# Interface replacements in an antibody Fv against a Clostridium DUF4280 protein

The target was a DUF4280 domain-containing protein from Clostridium. Its site consisted mostly of loops, with a few strand residues, and offered exposed backbone, hydrophobic side chains and neighbouring opposite charges.

Target sequence: MGVEYIVRGAVMCCSCGSCPSNIKIPISHGSYVDNVPILNKTDNTTANISTFGICILTEKPCVVSPGQWTDVQEDKLISGNPALTTNSIMFTNCGGIIRFITSGQ

Starting Fv: VH: QVQLQQSGPELVKPGVSVKISCKASGYDLSTYTIYWVKQRPGQGLEWIGWIFPFDGRTKYNEKFKGKATLTADTSSSTASMQLSSLTSEDSAVYFCARDHDNSMDYWGQGTSVTVSS VL: DIVLTQSPASLAVSLGQRATISCRASESLYYYGNDYLNWYQQKPGQPPKLLIYRASNLESGIPARFSGSGSRTDFTLTINPVEADDVATYYCQQLYGLPVTFGSGTKLEIK

Structure prediction before any mutation:
């Protein structure tokens, strides 16, 4: 599968979570693929990222403190910031890794 | 339209095994966790376990370890539960349900299993 | 295991009136800004149907006459006004901790 830009509704999983989560973007940056908003590196807050079910090890809700996106597309700027792609990942403060399963496209 | 279609009712004798299927349509099975739930009249709803079809990870309620085995085949968009060594206590309706955002947002229609002596 | 105690076990309500169903958890379901309690409706011969998730959020497509409230250990499902279509059994469910557990159910009837 080729590398794709991330749009609203892309499915993420966390390495410690029981369930995936869809990335959210309440207010679009103004760029779209087929009328669906594109996400960028700044989409790293609890408004974008919720929970991943229950943590397999702790057996409590898998709530992460979001960190920073890495492996972003540095040469494609969405509202001045690098676009997220299917290669982008986030290391969480509790040792989990968030990655994309789908682009939302 | 998201749909979970379960296999039909089973009438079986004690000691055999059955396999209940749950076929997903209208979404990609691999991207959502599937929960399995047992319901007996007067006993309410009991969680059996879950499976995340993307990588096959599972978690079981301790009560059902050794009784239930959860599998998924993403190429056929089907999650399955095998119940082994059936007894009358296993007579129930069994549901599959999709997890979304820490809730079970879509449910299969249920599969009745009746274990008769 | 987290025990969810529903009350009442059954209730009869006149059309157009308010129905209130309680769910009490044996420990707090609050975790980092959310209460992990859901409400389902189940009619005879049908699977459960999600009404309310994480205590107070109305599921898409569910009428606004359904609402959820409460926090930590005490939760309420409110149906106002009650309509004939609301005859069903209602279950609370926690997804805070394993094993996942459900309340024993509350049967709503029209009197």
């Amino acid at each position: 599968m080729g590398v794709e830009y991330i749009v609203r509704g892309a499915v993420m999983c966390c390495s410690c979570g029981s369930c995936p989560s869809n990335i959210k973007i309440p207010i679009s940056h103004g760029s779209y693929v087929d009328n669906v908003p594109i996400l960028n590196k700044t989409d790293n807050t609890t408004a974008n990222i919720s929970t991943f079910g229950i943590c397999i090890l702790t057996e409590k809700p898998c709530v992460v403190s979001p960190g920073q996106w890495t492996d972003v597309q540095e040469d494609k700027l969405i509202s001045g910031n690098p676009a997220l792609t299917t290669n982008s990942i986030m290391f969480t403060n509790c040792g989990g890794i968030i990655r994309f399963i789908t682009s939302g496209q | 339209q998201v749909q979970l279609q379960q296999s039909g009712p089973e009438l079986v004798k004690p000691g055999v095994s059955v396999k209940i299927s749950c076929k997903a349509s209208g979404y990609d099975l691999s991207t959502y966790t599937i929960y399995w739930v047992k319901q007996r009249p007067g006993q309410g709803l009991e969680w059996i376990g879950w499976i995340f079809p993307f990588d096959g990870r599972t978690k079981y309620n301790e009560k059902f370890k050794g009784k239930a085995t959860l599998t998924a085949d993403t190429s056929s968009s089907t999650a399955s539960m095998q119940l082994s060594s059936l007894t009358s206590e296993d007579s129930a309706v069994y549901f599959c349900a999709r997890d979304h955002d820490n809730s079970m947002d879509y449910w299969g229609q249920g599969t009745s299993v009746t274990v008769s002596s | 295991d987290i025990v969810l105690t529903q009350s009442p076990a059954s209730l009869a309500v006149s059309l157009g009136q308010r129905a209130t169903i309680s769910c009490r958890a044996s420990e707090s379901l609050y975790y980092y800004g959310n209460d992990y309690l859901n409400w389902y409706q189940q009619k005879p011969g049908q699977p459960p149907k999600l009404l309310i998730y994480r205590a107070s959020n109305l599921e898409s497509g569910i009428p606004a006459r359904f609402s959820g409230s409460g926090s930590r250990t005490d939760f309420t499902l409110t149906i106002n006004p009650v309509e004939a279509d609301d005859v069903a059994t209602y279950y609370c469910q926690q997804l805070y901790g394993l094993p996942v557990t459900f309340g024993s159910g509350t049967k709503l009837e029209i009197k």

Numbering runs sequentially along each chain, not by an antibody scheme. All structures and outcomes were computed, and none came from binding measurements. Each mutant was built from and compared with the best design so far, called the reference.

## 1. Heavy-chain F52L/light-chain L98E

Heavy-chain F52 rested against target C13 and P20, and light-chain L98 against target I54 and E59. The mutant outperformed the starting design in silico and became the reference. L52 kept only P20. E98 retained I54 and formed a backbone-to-backbone hydrogen bond with E59, which may have offset the proximity of two negative charges. Neither replacement could be credited alone.

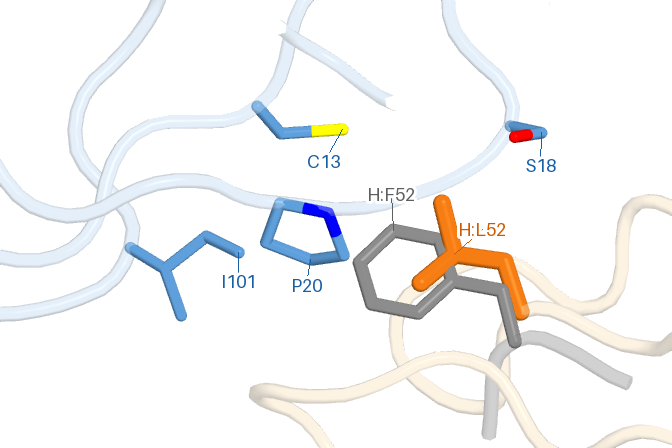
Heavy-chain F52L with target C13, S18, P20 and I101, showing the old side chain in gray, the new in orange and the target residues in blue. Dashes in these pictures mark polar contacts in a single prediction; a bond that most other predictions lack is treated as absent in the text.

## 2. Light-chain G97N

Light-chain G97 only grazed target E59. The replacement was predicted to stabilize the complex and was carried forward. N97 hydrogen-bonded to target K60, and light-chain E98 gained packing against E59. The amide probably supplied a polar contact that glycine could not.

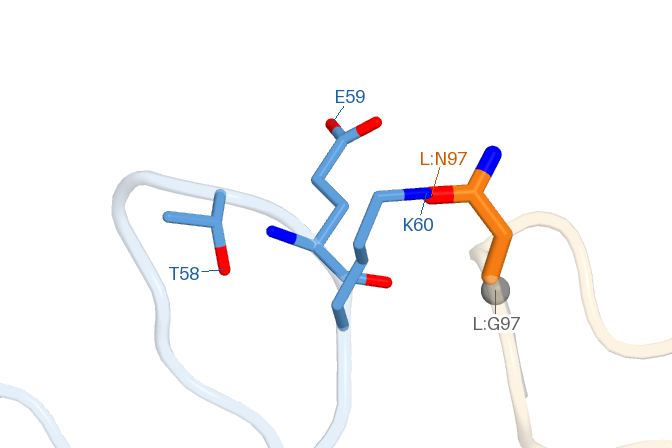
Light-chain G97N with target T58, E59 and K60.

## 3. Heavy-chain R57N/light-chain Y32N

Heavy-chain R57 hydrogen-bonded to the target backbone at C14 and G17 and lay against S15, while light-chain Y32 contacted target V63. This pair was expected to hurt severely and was dropped. The complex could not be modelled reliably, leaving the new contacts unknown. Asparagine may have been too short at either position.

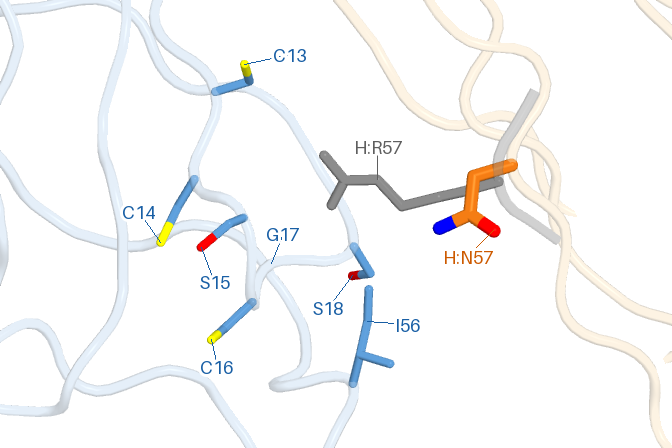
Heavy-chain R57N with target C13 through S18 and I56.

## 4. Heavy-chain K59L/light-chain Y31F

Heavy-chain K59 formed a salt bridge with target E59, and light-chain Y31 covered target K60, P61 and V63. In silico, the mutant fell far below the reference, which was retained. F31 preserved the ring's contacts, but L59 found no stable partner, and light-chain N97 lost its bond to K60. The missing salt bridge was a likely cause, although the tyrosine hydroxyl may also have mattered.

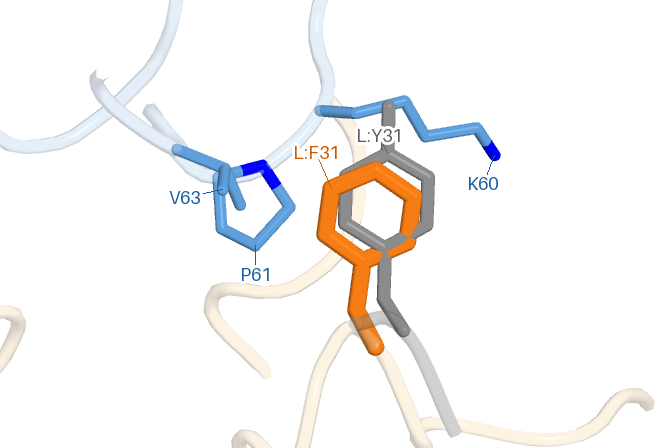
Light-chain Y31F with target K60, P61 and V63.

## 5. Heavy-chain K59M/light-chain N97P

Heavy-chain K59 paired with target E59, and light-chain N97 hydrogen-bonded to target K60. Strong destabilization was predicted, and neither replacement was kept. Both interactions disappeared, as did the contacts of heavy-chain N102 with target G53 and light-chain Y31 with target V63, despite gains elsewhere. Charge loss was again a plausible cause, and proline may have distorted the light-chain loop.

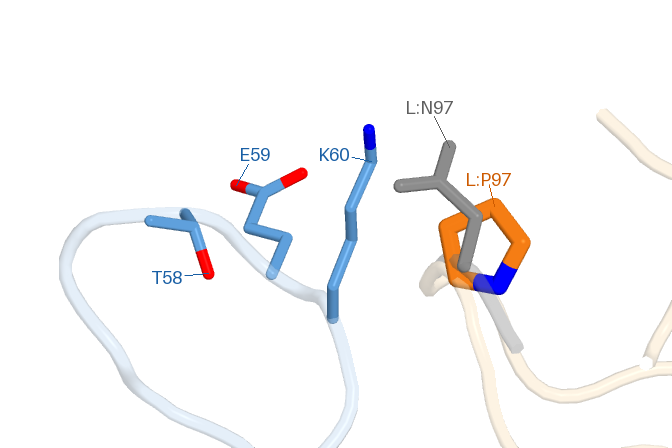
Light-chain N97P with target T58, E59 and K60.

## 6. Heavy-chain Y32H/light-chain E98L

Heavy-chain Y32 skimmed target C19, P20 and N22. Light-chain E98 contacted target I54 and E59, with a backbone hydrogen bond to the latter. The mutant underperformed in silico and was set aside. H32 no longer reached N22, while L98 kept the packing and backbone bond without the like-charge pairing. These contacts did not explain the decline.

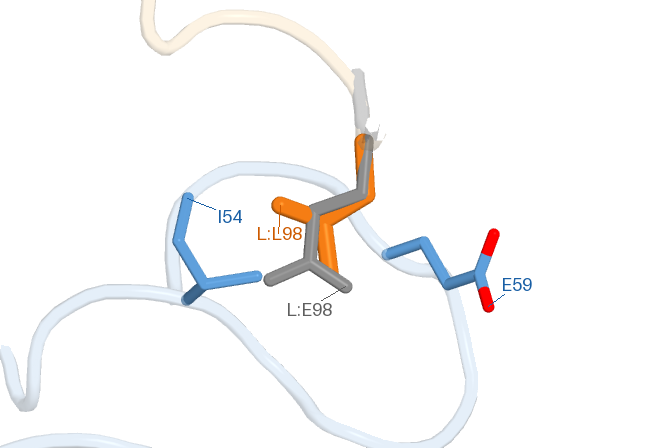
Light-chain E98L with target I54 and E59.

## 7. Heavy-chain F54Y/light-chain Y96D

Heavy-chain F54 leaned on target I101, and light-chain Y96 both packed against and hydrogen-bonded to target K60. Together the replacements were expected to help, and both entered the reference. Y54 kept I101. D96 made a salt bridge and a backbone hydrogen bond with K60, while light-chain N97 lost its own bond to that lysine. Charge pairing plausibly contributed, although it was not tested separately.

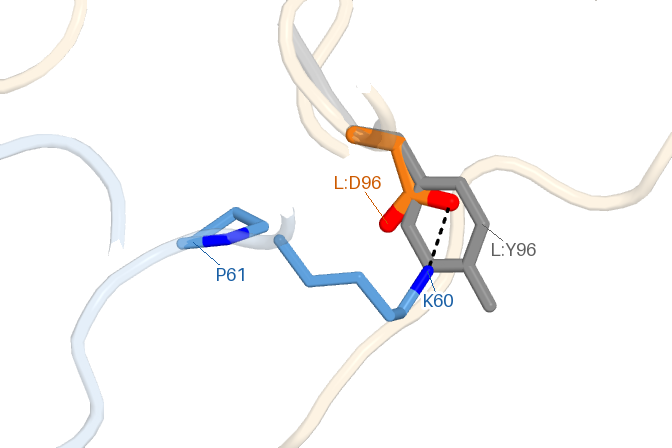
Light-chain Y96D with target K60 and P61.

## 8. Heavy-chain Y32T/light-chain Y31V

Heavy-chain Y32 made marginal contact with target C19 and P20, whereas light-chain Y31 spanned target K60, P61 and V63. The pair was predicted to destabilize the complex greatly and was discarded. T32 grazed only P20, and V31 reached only P61. Backbone hydrogen bonds between heavy-chain N102 and target G53, and between light-chain D96 and K60, also vanished. Valine was probably too small to replace the ring.

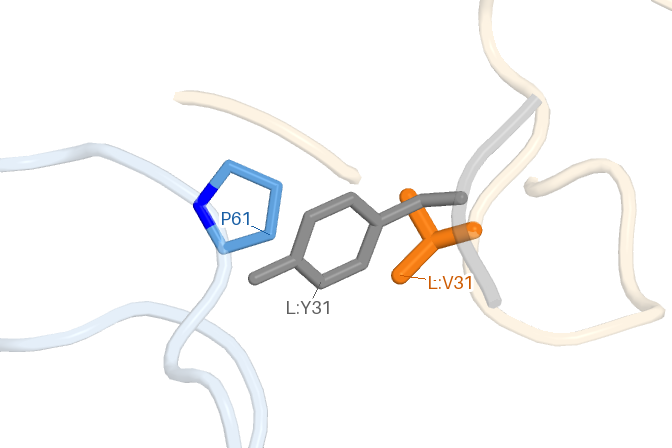
Light-chain Y31V with target P61, the old binder superimposed on the new pose.

## 9. Heavy-chain R57F/light-chain Y32L

Heavy-chain R57 engaged target C14, S15 and G17, and light-chain Y32 sat against target V63. The mutant underperformed by a wide margin in silico, so the reference stood. L32 retained V63, and heavy-chain N102 gained a hydrogen bond to target T51, but F57 contacted only target I56. Phenylalanine's side chain cannot donate hydrogen bonds to backbone carbonyls as arginine's can, which likely contributed.

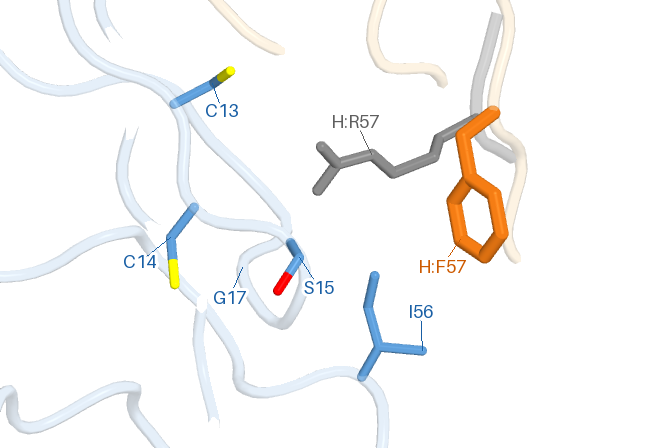
Heavy-chain R57F with target C13, C14, S15, G17 and I56.

## 10. Light-chain L95F/E98L

Light-chain L95 brushed target I54 and P61, and light-chain E98 contacted target I54 and E59. Predicted stability was essentially unchanged, and the reference stayed. F95 packed against I54, while L98 preserved the packing and backbone bond at its position. The replacements may each have been neutral, or their effects may have cancelled.

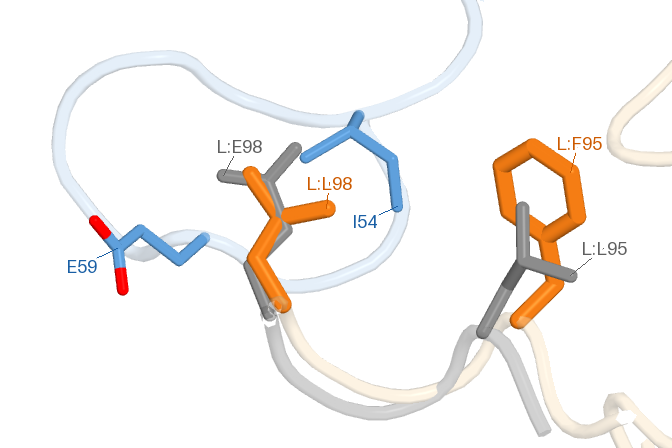
Light-chain L95F/E98L with target I54 and E59.

## 11. Heavy-chain T33Y/N102M

Heavy-chain T33 hydrogen-bonded to the backbone of target S18 and touched C19, while heavy-chain N102 bonded to the backbone of target G53. The replacements were expected to hurt badly and were not adopted. No dependable structure emerged. Tyrosine may have crowded the target loop, and methionine lacks asparagine's hydrogen-bonding amide, but both explanations remained tentative.

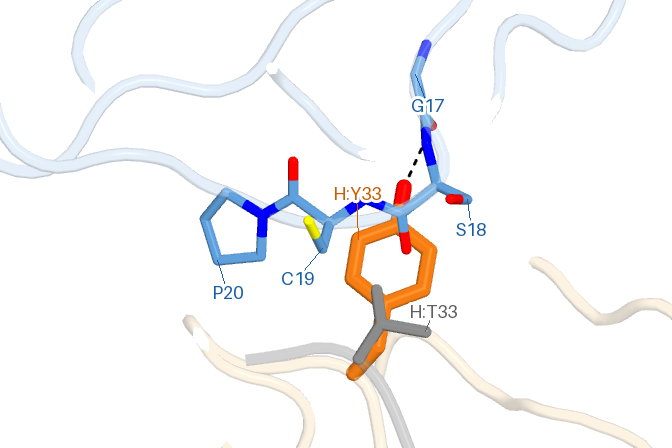
Heavy-chain T33Y with target G17, S18, C19 and P20.

## 12. Heavy-chain T31M/light-chain N97K

Heavy-chain T31 contacted target V11, and light-chain N97 by now only skirted target T58, E59 and K60. Destabilization was predicted, and the reference was kept. M31 reached both V11 and target I101, while K97 stayed loosely beside E59 and K60. A positive charge near K60 may have outweighed the added packing.

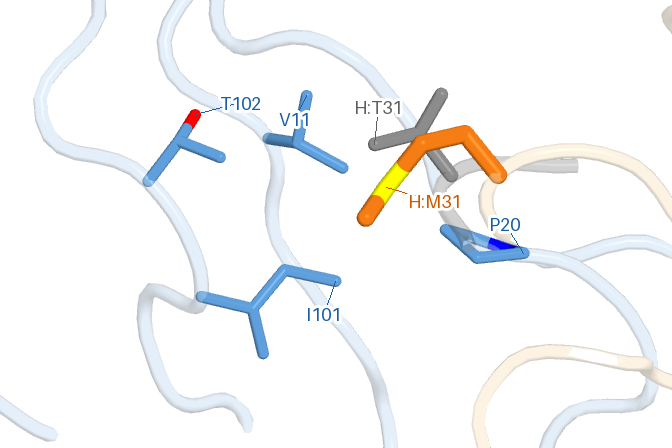
Heavy-chain T31M with target V11, P20, I101 and T102.

## 13. Heavy-chain S30T

Heavy-chain S30 scarcely reached target P20 and I101. The mutant performed about as well as the reference in silico and was not carried forward. T30 made the same faint contacts, suggesting that an extra methyl group did not close the gap.

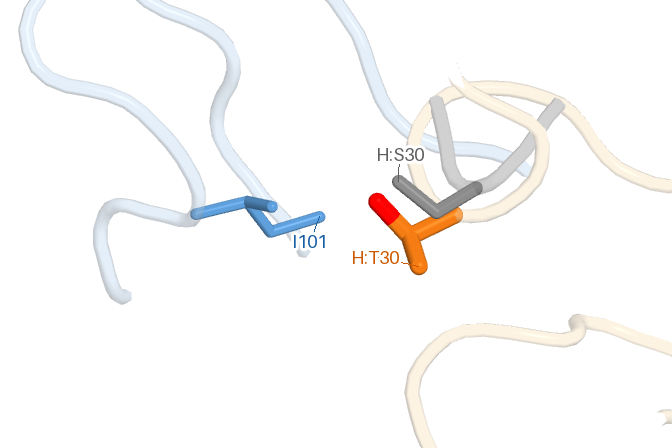
Heavy-chain S30T with target I101.

## 14. Heavy-chain S30I/D101Q

Heavy-chain S30 lay at the fringe of target P20 and I101, and heavy-chain D101 at that of target T51. This mutant outperformed the reference in silico and replaced it. I30 packed against target I101, and Q101 against T51. Heavy-chain Y54 and R57 also gained contacts with target C13 and I56, respectively. Longer side chains apparently filled gaps, though their separate contributions were unresolved.

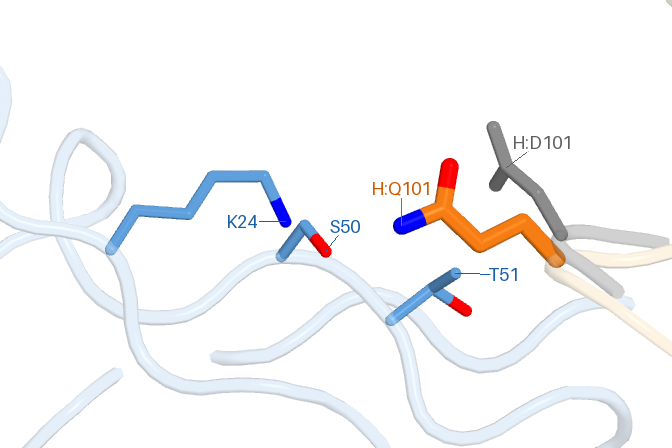
Heavy-chain D101Q with target K24, S50 and T51.

## 15. Heavy-chain N102D

Heavy-chain N102 rested on target G53 and hydrogen-bonded to its backbone. The replacement was expected to hurt and was left out. D102 only grazed target T51 and G53, and heavy-chain Q101 lost its packing against T51, although light-chain L95 gained target I54. The position probably needed a hydrogen-bond donor, which an amide provides and a carboxylate does not.

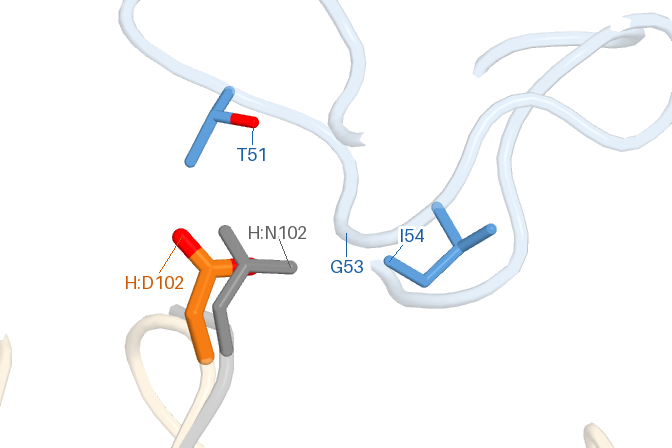
Heavy-chain N102D with target T51, G53 and I54.

## 16. Heavy-chain Y54F/light-chain E98L

Heavy-chain Y54 touched target C13 and I101, and light-chain E98 touched target I54 and E59. The pair was predicted to destabilize the complex and was not kept. F54 lost C13, while L98 retained its position's packing and backbone bond, and light-chain L95 gained I54. Reduced packing at C13 may have mattered, but an effect of position 98 could not be excluded.

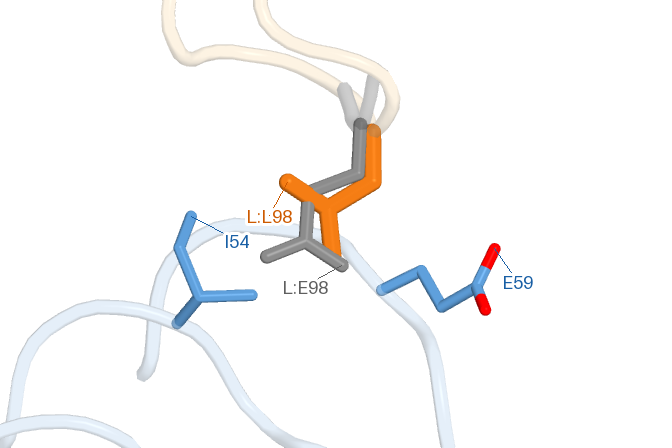
Light-chain E98L with target I54 and E59.

## Final design and target preferences

Mutant 14 was the best overall. It far outperformed the starting design in silico, and its interface was predicted with confidence. It carried heavy-chain S30I/F52L/F54Y/D101Q and light-chain Y96D/G97N/L98E.

Final Fv: VH: QVQLQQSGPELVKPGVSVKISCKASGYDLITYTIYWVKQRPGQGLEWIGWILPYDGRTKYNEKFKGKATLTADTSSSTASMQLSSLTSEDSAVYFCARDHQNSMDYWGQGTSVTVSS VL: DIVLTQSPASLAVSLGQRATISCRASESLYYYGNDYLNWYQQKPGQPPKLLIYRASNLESGIPARFSGSGSRTDFTLTINPVEADDVATYYCQQLDNEPVTFGSGTKLEIK

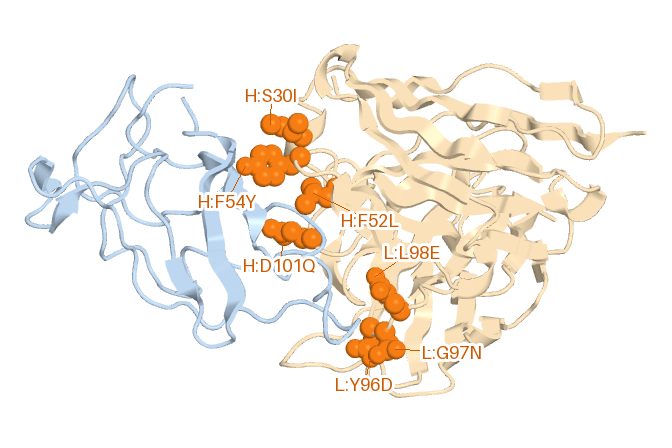
The final complex, with the target in pale blue, the binder in pale orange and side chains that differ from the start as orange spheres.

The predictions favored side chains able to hydrogen-bond to the target's exposed backbone: heavy-chain R57 at C14 and G17, T33 at S18, and N102 at G53. Of these, only N102 was tested alone. They also favored complementary charges, with heavy-chain K59 facing target E59 and light-chain D96 facing target K60, and an aromatic ring at light-chain 31 across target K60, P61 and V63.

Around these contacts, the preferred design placed heavy-chain I30 and Y54 against target I101, L52 against P20, and Q101 against T51. Asparagine was preferred to glycine at light-chain 97. Light-chain E98 was tolerated beside target E59, and no mutant restoring leucine improved on its reference.

The predictions argued against aspartate at heavy-chain 102. With less certainty, since the evidence came from paired replacements, they disfavored removing heavy-chain R57 or K59, enlarging heavy-chain T33, replacing the light-chain Y31 ring with a small side chain, and placing proline or lysine at light-chain 97.